# Reading a helical binder's interface on an RlpA-like domain

The most distinctive residue at this site is an arginine with an aspartate just before it in the chain. A binder landing here meets both charges side by side, so an acid that suits one sits close to the other. The target is an RlpA-like protein double-psi beta-barrel domain-containing protein from Bdelloidea, and the binder is an 88-residue helical minibinder.

Target sequence: MFVSDLGGTFQGDATHYSVSAGYTACGTMHKDSEYVAALNDAQFDPYTPNGNPDLNRLCNKLIKVIGPKGSATVKVVDRCPGCQYGDLDLSQAAFQVAIGDLSIGRARISWSWL

Starting binder: DFELMKRRDYGISEVKRYIRRNFPLKPDSPAYKILEKLRKIQKEIQKGLPKGGVEKKDLEKVKKELLKLAKKMDEKKRKELENLIKKI

In silico complex, binder last:
Amino acid sequence: MFVSDLGGTFQGDATHYSVSAGYTACGTMHKDSEYVAALNDAQFDPYTPNGNPDLNRLCNKLIKVIGPKGSATVKVVDRCPGCQYGDLDLSQAAFQVAIGDLSIGRARISWSWL
Amino acid sequence: DFELMKRRDYGISEVKRYIRRNFPLKPDSPAYKILEKLRKIQKEIQKGLPKGGVEKKDLEKVKKELLKLAKKMDEKKRKELENLIKKI
Repeated sequence: MFVSDLGGTFQGDATHYSVSAGYTACGTMHKDSEYVAALNDAQFDPYTPNGNPDLNRLCNKLIKVIGPKGSATVKVVDRCPGCQYGDLDLSQAAFQVAIGDLSIGRARISWSWL
Repeated sequence: DFELMKRRDYGISEVKRYIRRNFPLKPDSPAYKILEKLRKIQKEIQKGLPKGGVEKKDLEKVKKELLKLAKKMDEKKRKELENLIKKI
């Protein structure tokens, strides 16, 4: 798939996690105040060369996430194994902007590559 | 070395995420307890605490608990979790 072919709008469930708890699949460390996300493995893994996820071309690409409360521009830095196609696991800051209080836990979102 | 530490740290993060998305996380549930154990082990790895019997013994116990959890899942999800466990 060409970079220009990363179009389209996807739908899925968003959850949240503490991205600061460890290194991401893209090999970086982030604060929970950053707007970052883990992408479901069905959409992430086709671009991972030879099992080396920090070389994945989707690393650091931006997406726009639209949730029930609002929208956020979010950077893909991580991989969500066991997520379904269209799902994201958002940083706590991004979840709070797009969806709301962390106690909500899980909500439907839509998103697209920027 | 630093690369080995990053690989194990990342592997633990993937297991934690998988558990969080696939199991109810009621207090005192097996899944909740496993996440807390993984959190502690991950912190020890990040501090650069080497091989000690404590870290490796705790990880071995958690791997056994994870495998028990995996047996309760359908075949596809069980294999997914087992593959993640191999990385830690």

The charged pair is the target's Asp78 and Arg79. Around it lie the target's Tyr17, Cys80, Pro81, Asp87 and Asp89, with a less charged patch at Ala21, Gly22, Tyr23 and Met29. In the starting model, the binder's helix 1 does most of the work: Glu14 pairs with the target's Arg79, Arg17 with Asp78 and Asp89, and Arg21 with Asp87. Helices 2 and 4 add contacts at the edges.

Structures and outcomes alike are computed: a model's view of each predicted interface stands in for any lab measurement. Each step below is compared with the baseline, the best design so far.

## Step 1: D9T

The predicted interface of D9T is likely better than the baseline's, so Thr9 is carried forward. Position 9 is on helix 1, facing the target's Gly22 and Tyr23. Asp9 lies against both and its side chain hydrogen-bonds to the backbone of Tyr23. Thr9 keeps that hydrogen bond but gives up the close packing. A plausible reason for the gain is that threonine stays polar while removing a negative charge that has no positive partner on the target.

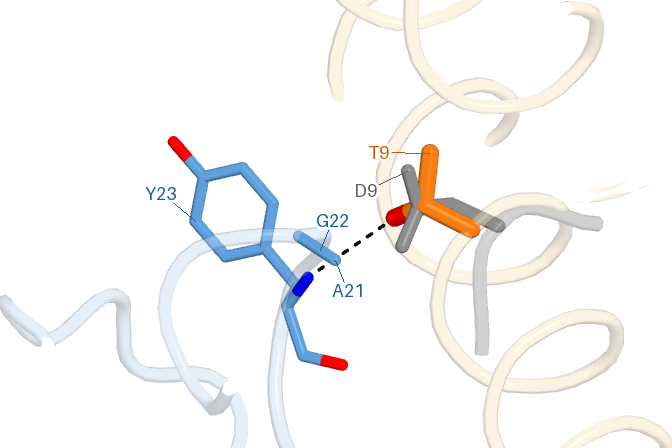
D9T beside the target's Ala21, Gly22 and Tyr23, with the old side chain in gray, the new one in orange and the target's residues in blue. The close-ups each come from a single predicted structure, whose polar contacts are dashed; the text counts only contacts that most of the models share.

## Step 2: R17K/E44A

The R17K/E44A variant's engagement with the target likely intensifies, and both mutations join the baseline. Arg17, mid-helix 1, bridges the target's Asp78 and Asp89, lies against Tyr17 and Cys80, and hydrogen-bonds to the backbone of Arg79. Lys17 keeps the Asp78 bridge and the backbone hydrogen bond, loses Asp89 and gains contact with Pro81. Position 44, on helix 2, has no steady target contact before or after. Lysine preserves the positive charge, which fits the retained bridge, but the contacts don't show why the pair improves, or which mutation deserves the credit.

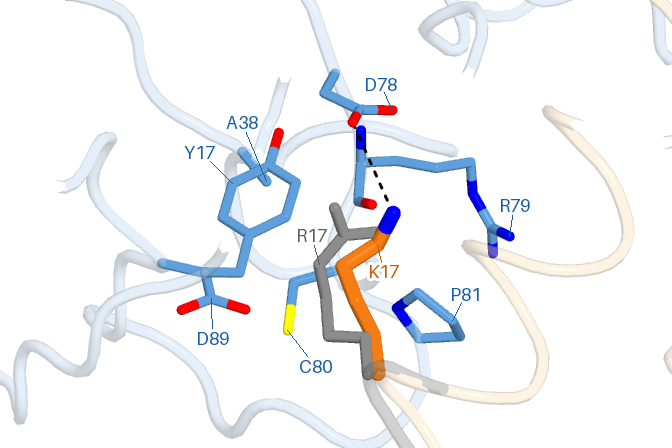
R17K near the target's Tyr17, Asp78, Arg79, Pro81 and Asp89.

## Step 3: E14A/L84F

In silico, E14A/L84F should lower affinity for the target, and by a large margin; the baseline stays. On helix 1, Glu14 forms a salt bridge with the target's Arg79 and touches Pro81, despite having Asp78 nearby. Leu84, on helix 4, also rests against Pro81. The model finds no reliable placement for the double variant, so there are no new contacts to read. Alanine cannot replace glutamate's charge, which may explain much of the loss, but the pair leaves Phe84's share unknown.

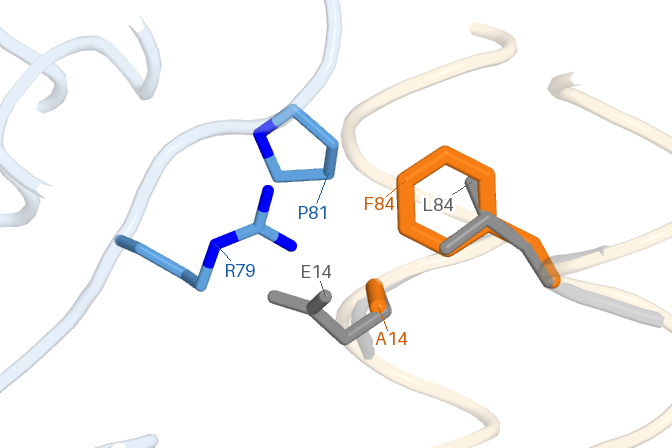
E14A and L84F laid onto the earlier design's pose, near the target's Arg79 and Pro81.

## Step 4: K17D

By the model's reckoning, the K17D variant is a far weaker binder than the baseline, which remains unchanged. Lys17 had paired with the target's Asp78, hydrogen-bonded to the backbone of Arg79 and packed beside Tyr17, Cys80 and Pro81. With Asp17, the predicted placement is no longer trustworthy. The likely reason is charge: an acid here would face the target's Asp78 and Asp89, turning attraction into repulsion.

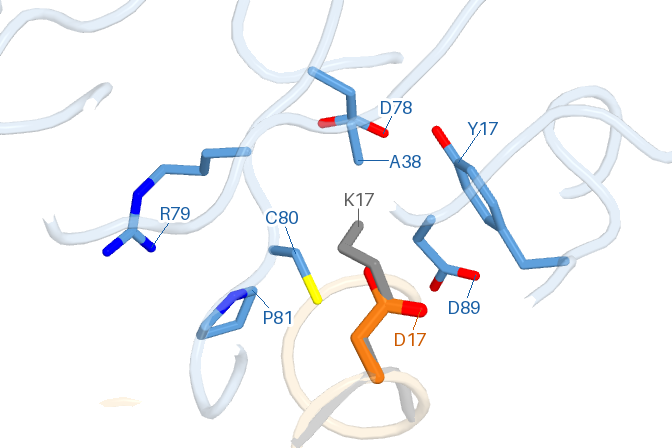
K17D laid onto the earlier design's pose, near the target's Asp78, Arg79 and Asp89.

## Step 5: N22E

N22E likely leaves complex formation about as it was, and the mutation is not carried forward. Asn22 lies toward the end of helix 1 and only grazes the target's Gly82. Glu22 does the same. With so little contact in either version, the added negative charge probably has little to act on.

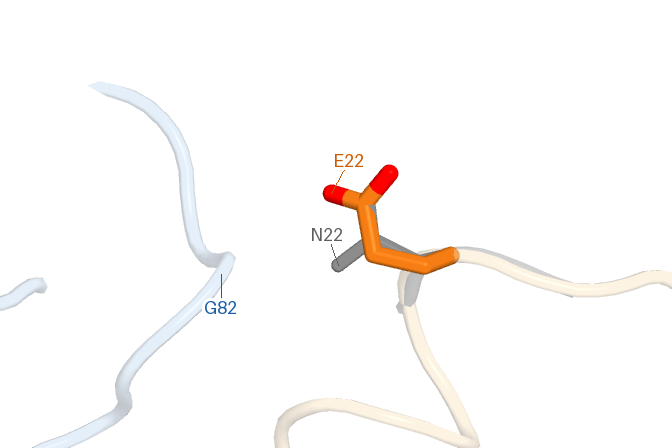
N22E beside the target's Gly82.

## Step 6: E14N

The predicted interface of E14N is likely far worse than the baseline's, so Glu14 stays. This is a single mutation at the helix 1 position that bridges the target's Arg79 and contacts Pro81. Asparagine is polar and close to glutamate in size, but it is neutral. The model again offers no dependable pose. The simplest inference is that polarity alone is not enough opposite Arg79, and that the negative charge matters.

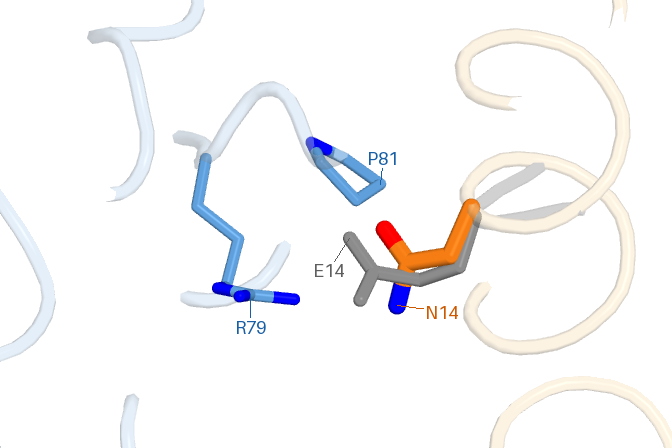
E14N laid onto the earlier design's pose, near the target's Arg79 and Pro81.

## Step 7: Y10W/R21E

The Y10W/R21E variant's engagement with the target likely fades severely, and the baseline holds. Tyr10 sits on helix 1 against the target's Tyr23, Thr24 and Ala25. Further along, Arg21 forms a salt bridge with Asp87, hydrogen-bonds to Thr15 and to the backbone of Leu88, and tolerates the nearby Arg106. The variant has no reliable pose. Glu21 would set an acid against the target's Asp87, a likely source of trouble, though Trp10 could contribute too.

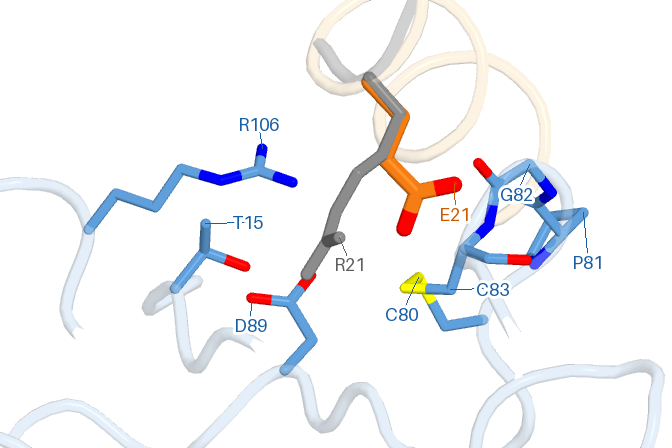
R21E laid onto the earlier design's pose, near the target's Thr15, Cys83, Asp89 and Arg106.

## Step 8: K17R/Y18F

In silico, K17R/Y18F should sharply lower affinity for the target, so neither mutation is kept. Arg17 retains the bridge to the target's Asp78, adds one to Asp89 and still hydrogen-bonds to the backbone of Arg79. Phe18 touches the same Pro81 and Gly82 as Tyr18 did. Elsewhere, the binder's Tyr10 loses contact with the target's Tyr23, and Glu14 no longer packs against Arg79. The local contacts look healthy, so they don't explain the size of the drop, and the pair doesn't show which mutation is responsible.

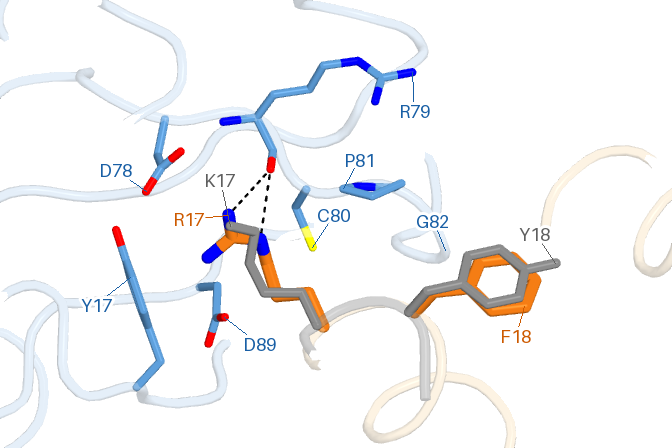
K17R and Y18F near the target's Asp78, Arg79, Pro81, Gly82 and Asp89.

## Step 9: Q46M

By the model's reckoning, the Q46M variant is a stronger binder than the baseline, and Met46 is carried forward. On helix 2, Gln46 hydrogen-bonds to the backbone of the target's Ser20 and Ala21 and rests against Ala21. Met46 gives up those hydrogen bonds, keeps Ala21 and reaches the target's Met29. Trading polarity for a greasy side chain probably suits a spot lined by alanine and methionine.

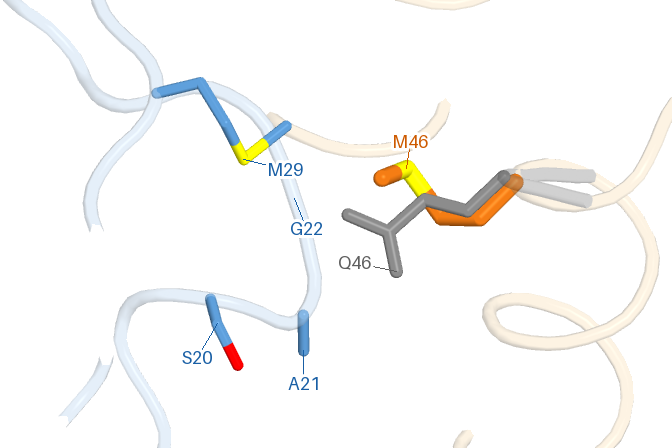
Q46M near the target's Ser20, Ala21, Gly22 and Met29.

## Step 10: L25R

L25R likely disfavors complex formation, strongly, and the baseline is unchanged. Leu25 sits in the loop after helix 1 and has no steady contact with the target, so no lost interface contact accounts for this. The variant's pose is not reliable. One inference is that leucine helps hold the binder's own fold together and that a charged arginine does not suit that role.

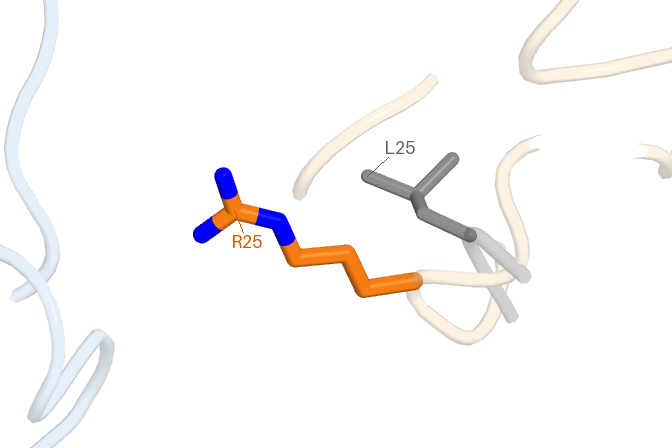
L25R laid onto the earlier design's pose, with no target residue close enough to be drawn.

## Step 11: K17W/R21W

The predicted interface of K17W/R21W is likely far worse than the baseline's, which stays in place. Both positions are on helix 1. Lys17 bridges the target's Asp78, while Arg21 bridges Asp87 and hydrogen-bonds to Thr15 and to the backbone of Asp13 and Leu88. Two tryptophans remove both positive charges and add considerable bulk, and the model cannot settle on a pose. Losing the charges beside those acids is a reasonable explanation, but the two positions cannot be separated here.

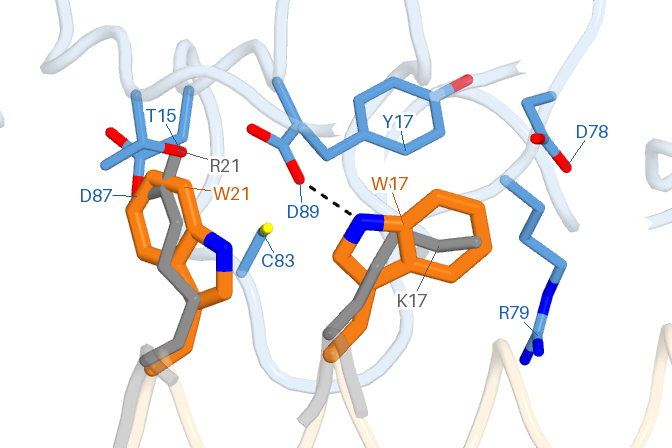
K17W and R21W near the target's Thr15, Asp78, Arg79, Asp87 and Asp89.

## Step 12: A31E/I41L

The A31E/I41L variant's engagement with the target likely intensifies, and both mutations enter the baseline. Both positions are on helix 2, and neither has a steady target contact before or after. Elsewhere, the binder's Tyr10 gains the target's Pro53 and Arg21 gains Cys80, while Met46 loses Ala21. These small shifts don't explain the improvement, and nothing here separates Glu31 from Leu41.

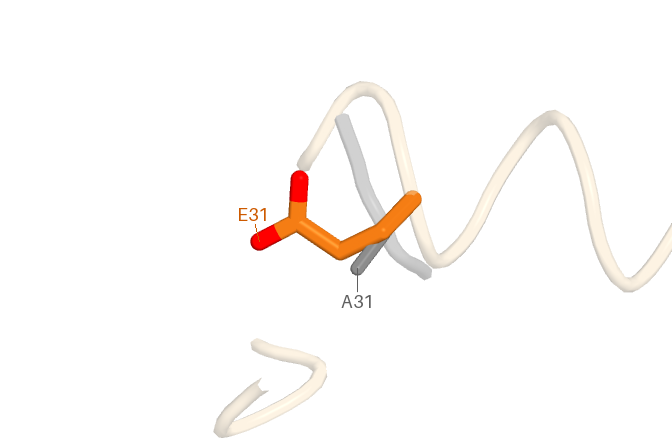
A31E on helix 2, with no target residue close enough to be drawn.

## Step 13: S13L

In silico, S13L should lower affinity for the target by a wide margin, so Ser13 remains. It sits on helix 1 and makes only slight contact with the target's Gly22. The leucine version has no dependable pose. Leucine is larger and greasier than serine, so the likeliest reading is that there is no room for the extra bulk where the helix runs close to the target.

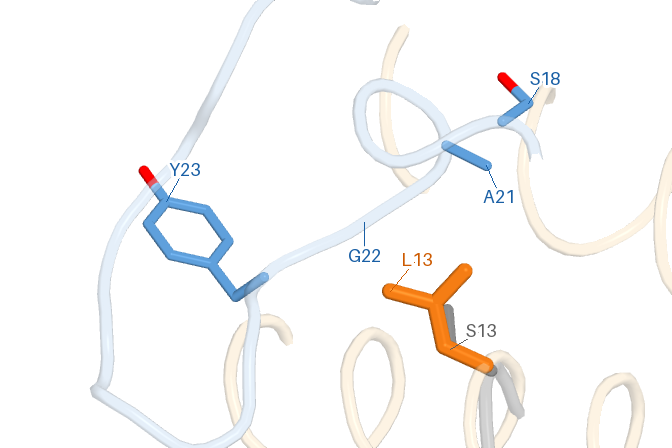
S13L laid onto the earlier design's pose, near the target's Ser18, Ala21, Gly22 and Tyr23.

## Step 14: R21Y/Q42L

By the model's reckoning, the R21Y/Q42L variant is a much weaker binder than the baseline, which is retained. Tyr21 gives up the salt bridge to the target's Asp87 for a hydrogen bond to the same residue, loses Thr15 and settles against Cys83 and Arg106. On helix 2, Gln42 had hydrogen-bonded to the backbone of the target's Ala21; Leu42 still touches Ala21 but cannot make that bond. The binder's Thr9 also loses its hydrogen bond to the backbone of Tyr23. The loss of polar contacts is a plausible cause, with no way to divide it between the two mutations.

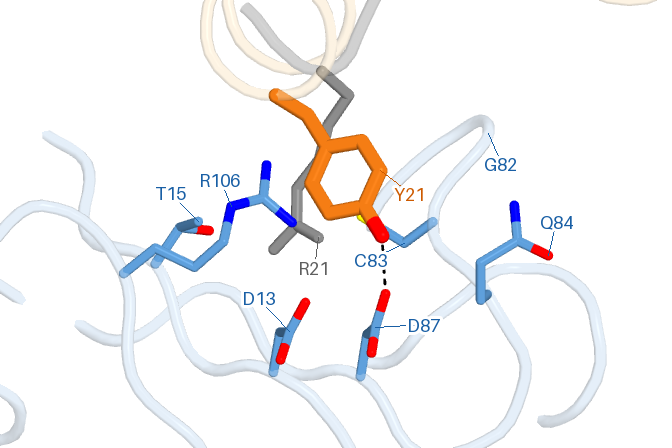
R21Y near the target's Thr15, Cys83, Asp87 and Arg106.

## Step 15: K17R

K17R likely leaves complex formation about as it was, and Lys17 stays in the baseline. Arg17 keeps the bridge to the target's Asp78, adds Asp89 and hydrogen-bonds to the backbone of Arg79. In exchange, the binder's Met5 loses the target's Tyr23, and Gln42 loses its hydrogen bond to the backbone of Ala21. Both side chains are positive, which probably explains why they are interchangeable. This also casts some suspicion on Phe18 in step 8, although that test used an earlier baseline.

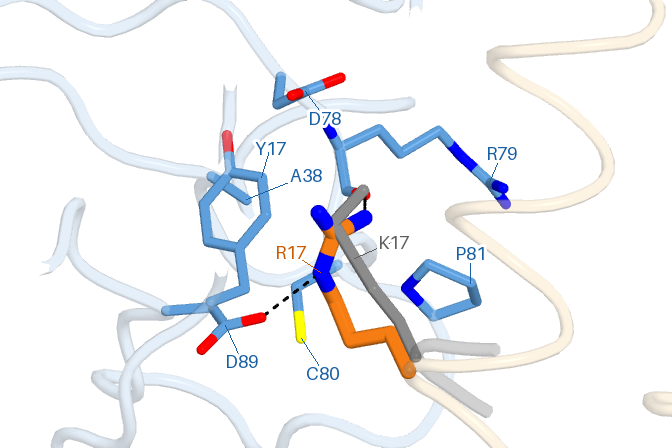
K17R near the target's Tyr17, Asp78, Arg79, Cys80 and Asp89.

## Step 16: K17F/L84M

The predicted interface of K17F/L84M is likely far worse than the baseline's, so both mutations are dropped. Lys17 bridges the target's Asp78, and Leu84, on helix 4, rests against Pro81. The variant has no reliable pose. Phenylalanine cannot supply the positive charge that Lys17 offers Asp78, which is the likelier problem. Met84 is a milder change, but it is not tested alone.

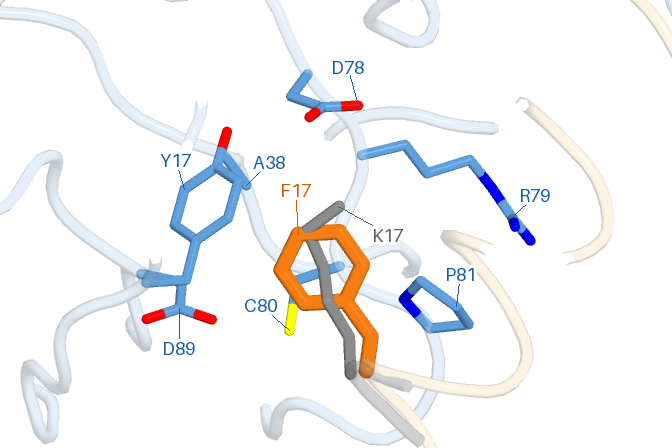
K17F near the target's Tyr17, Asp78, Arg79, Pro81 and Asp89.

## Step 17: Q42F

The Q42F variant's engagement with the target likely fades badly, and Gln42 is kept. Phe42 still sits against the target's Ala21 and adds Gly22, but it loses the hydrogen bond to the backbone of Ala21. The binder's Met46 also drops its contact with Met29. A large aromatic ring is probably a poor replacement for a polar side chain here. The lost hydrogen bond alone may not be the whole story, since step 15 loses it too at no clear cost.

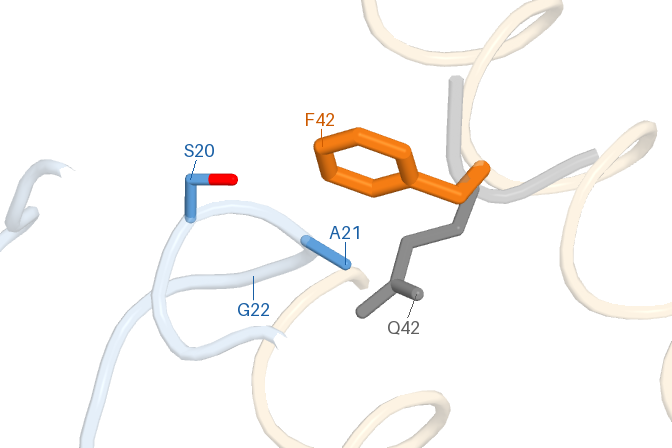
Q42F near the target's Ser20, Ala21 and Gly22.

## Step 18: R21L/L84Y

In silico, R21L/L84Y should leave affinity for the target about the same, and the baseline does not change. Leu21 loses the salt bridge to the target's Asp87 and the hydrogen bond to Thr15, keeping only packing against Thr15 and Gly82. On helix 4, Tyr84 still rests on Pro81 and gains a hydrogen bond to Arg79. That new polar contact may offset part of what Arg21 gave up, but the pair leaves this open.

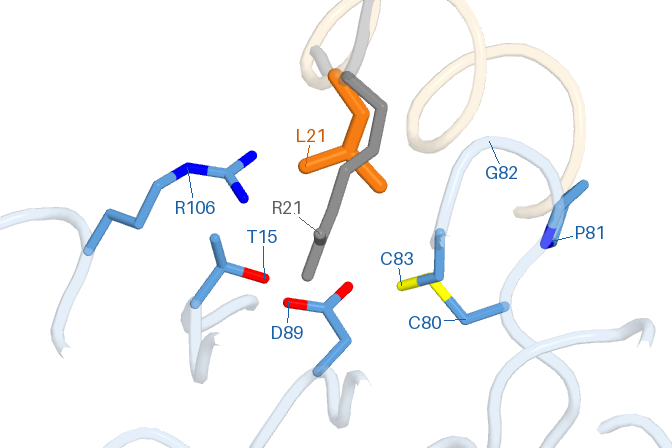
R21L near the target's Thr15, Gly82, Cys83, Asp89 and Arg106.

## Step 19: M5F

By the model's reckoning, the M5F variant is about as good a binder as the baseline, and Met5 stays. Near the start of helix 1, Met5 lies against the target's Tyr23. Phe5 has no steady target contact, and the binder's neighboring Phe2 loses Tyr23 as well. Both side chains are hydrophobic, and this edge of the interface probably contributes little that the rest cannot cover.

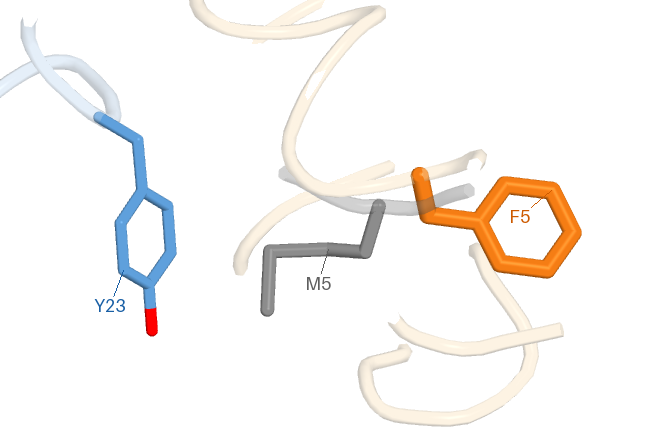
M5F near the target's Tyr23.

## The final design

The best design overall is the baseline left by step 12, carrying D9T, R17K, E44A, Q46M, A31E and I41L. It is predicted to bind far better than the starting design, with a confidently modelled interface.

Final binder: DFELMKRRTYGISEVKKYIRRNFPLKPDSPEYKILEKLRKLQKAIMKGLPKGGVEKKDLEKVKKELLKLAKKMDEKKRKELENLIKKI

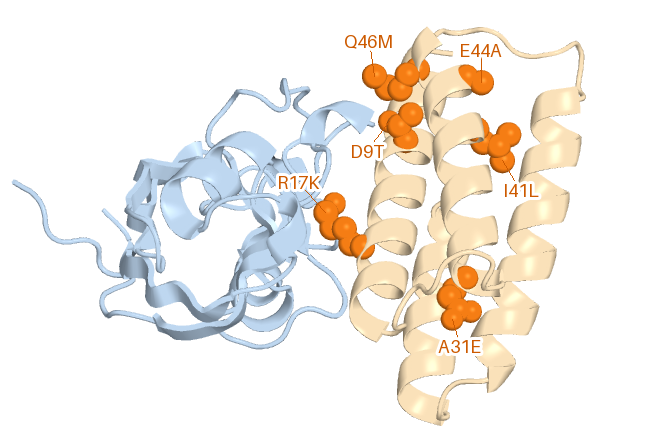
The whole final complex, with the target in pale blue, the binder in pale orange and the side chains that differ from the start shown as orange spheres.

## What this target wants from a binder

The predictions favor a helix that matches the target's charges in order. Position 14 should be an acid facing the target's Arg79: neutral asparagine fails alone, and alanine fails in a pair. Position 17 should be positive, facing Asp78. Lysine and arginine look equivalent in the later baseline, aspartate fails alone, and the aromatic replacements fail in pairs.

Position 21 is less clear-cut. Arginine suits the target's Asp87 and Thr15, and glutamate, tryptophan and tyrosine all appear in failed pairs. Yet leucine holds up alongside Tyr84, so the positive charge looks useful rather than strictly required. At position 84, leucine works and tyrosine is tolerated in that same pair.

Near the target's Ala21 to Met29, the predictions favor a small, uncharged polar residue at 9, a small one at 13, glutamine at 42 and a flexible hydrophobic one at 46. Leucine at 13 and phenylalanine at 42 are best avoided. Tyr10 and Tyr18 are worth keeping, though their replacements were only tested in pairs. Positions 5 and 22 tolerate the changes tried.

Finally, contacts are not everything. The predictions favor keeping Leu25, which never steadily touches the target, and the gain from A31E/I41L arises away from the interface for reasons the contacts don't reveal.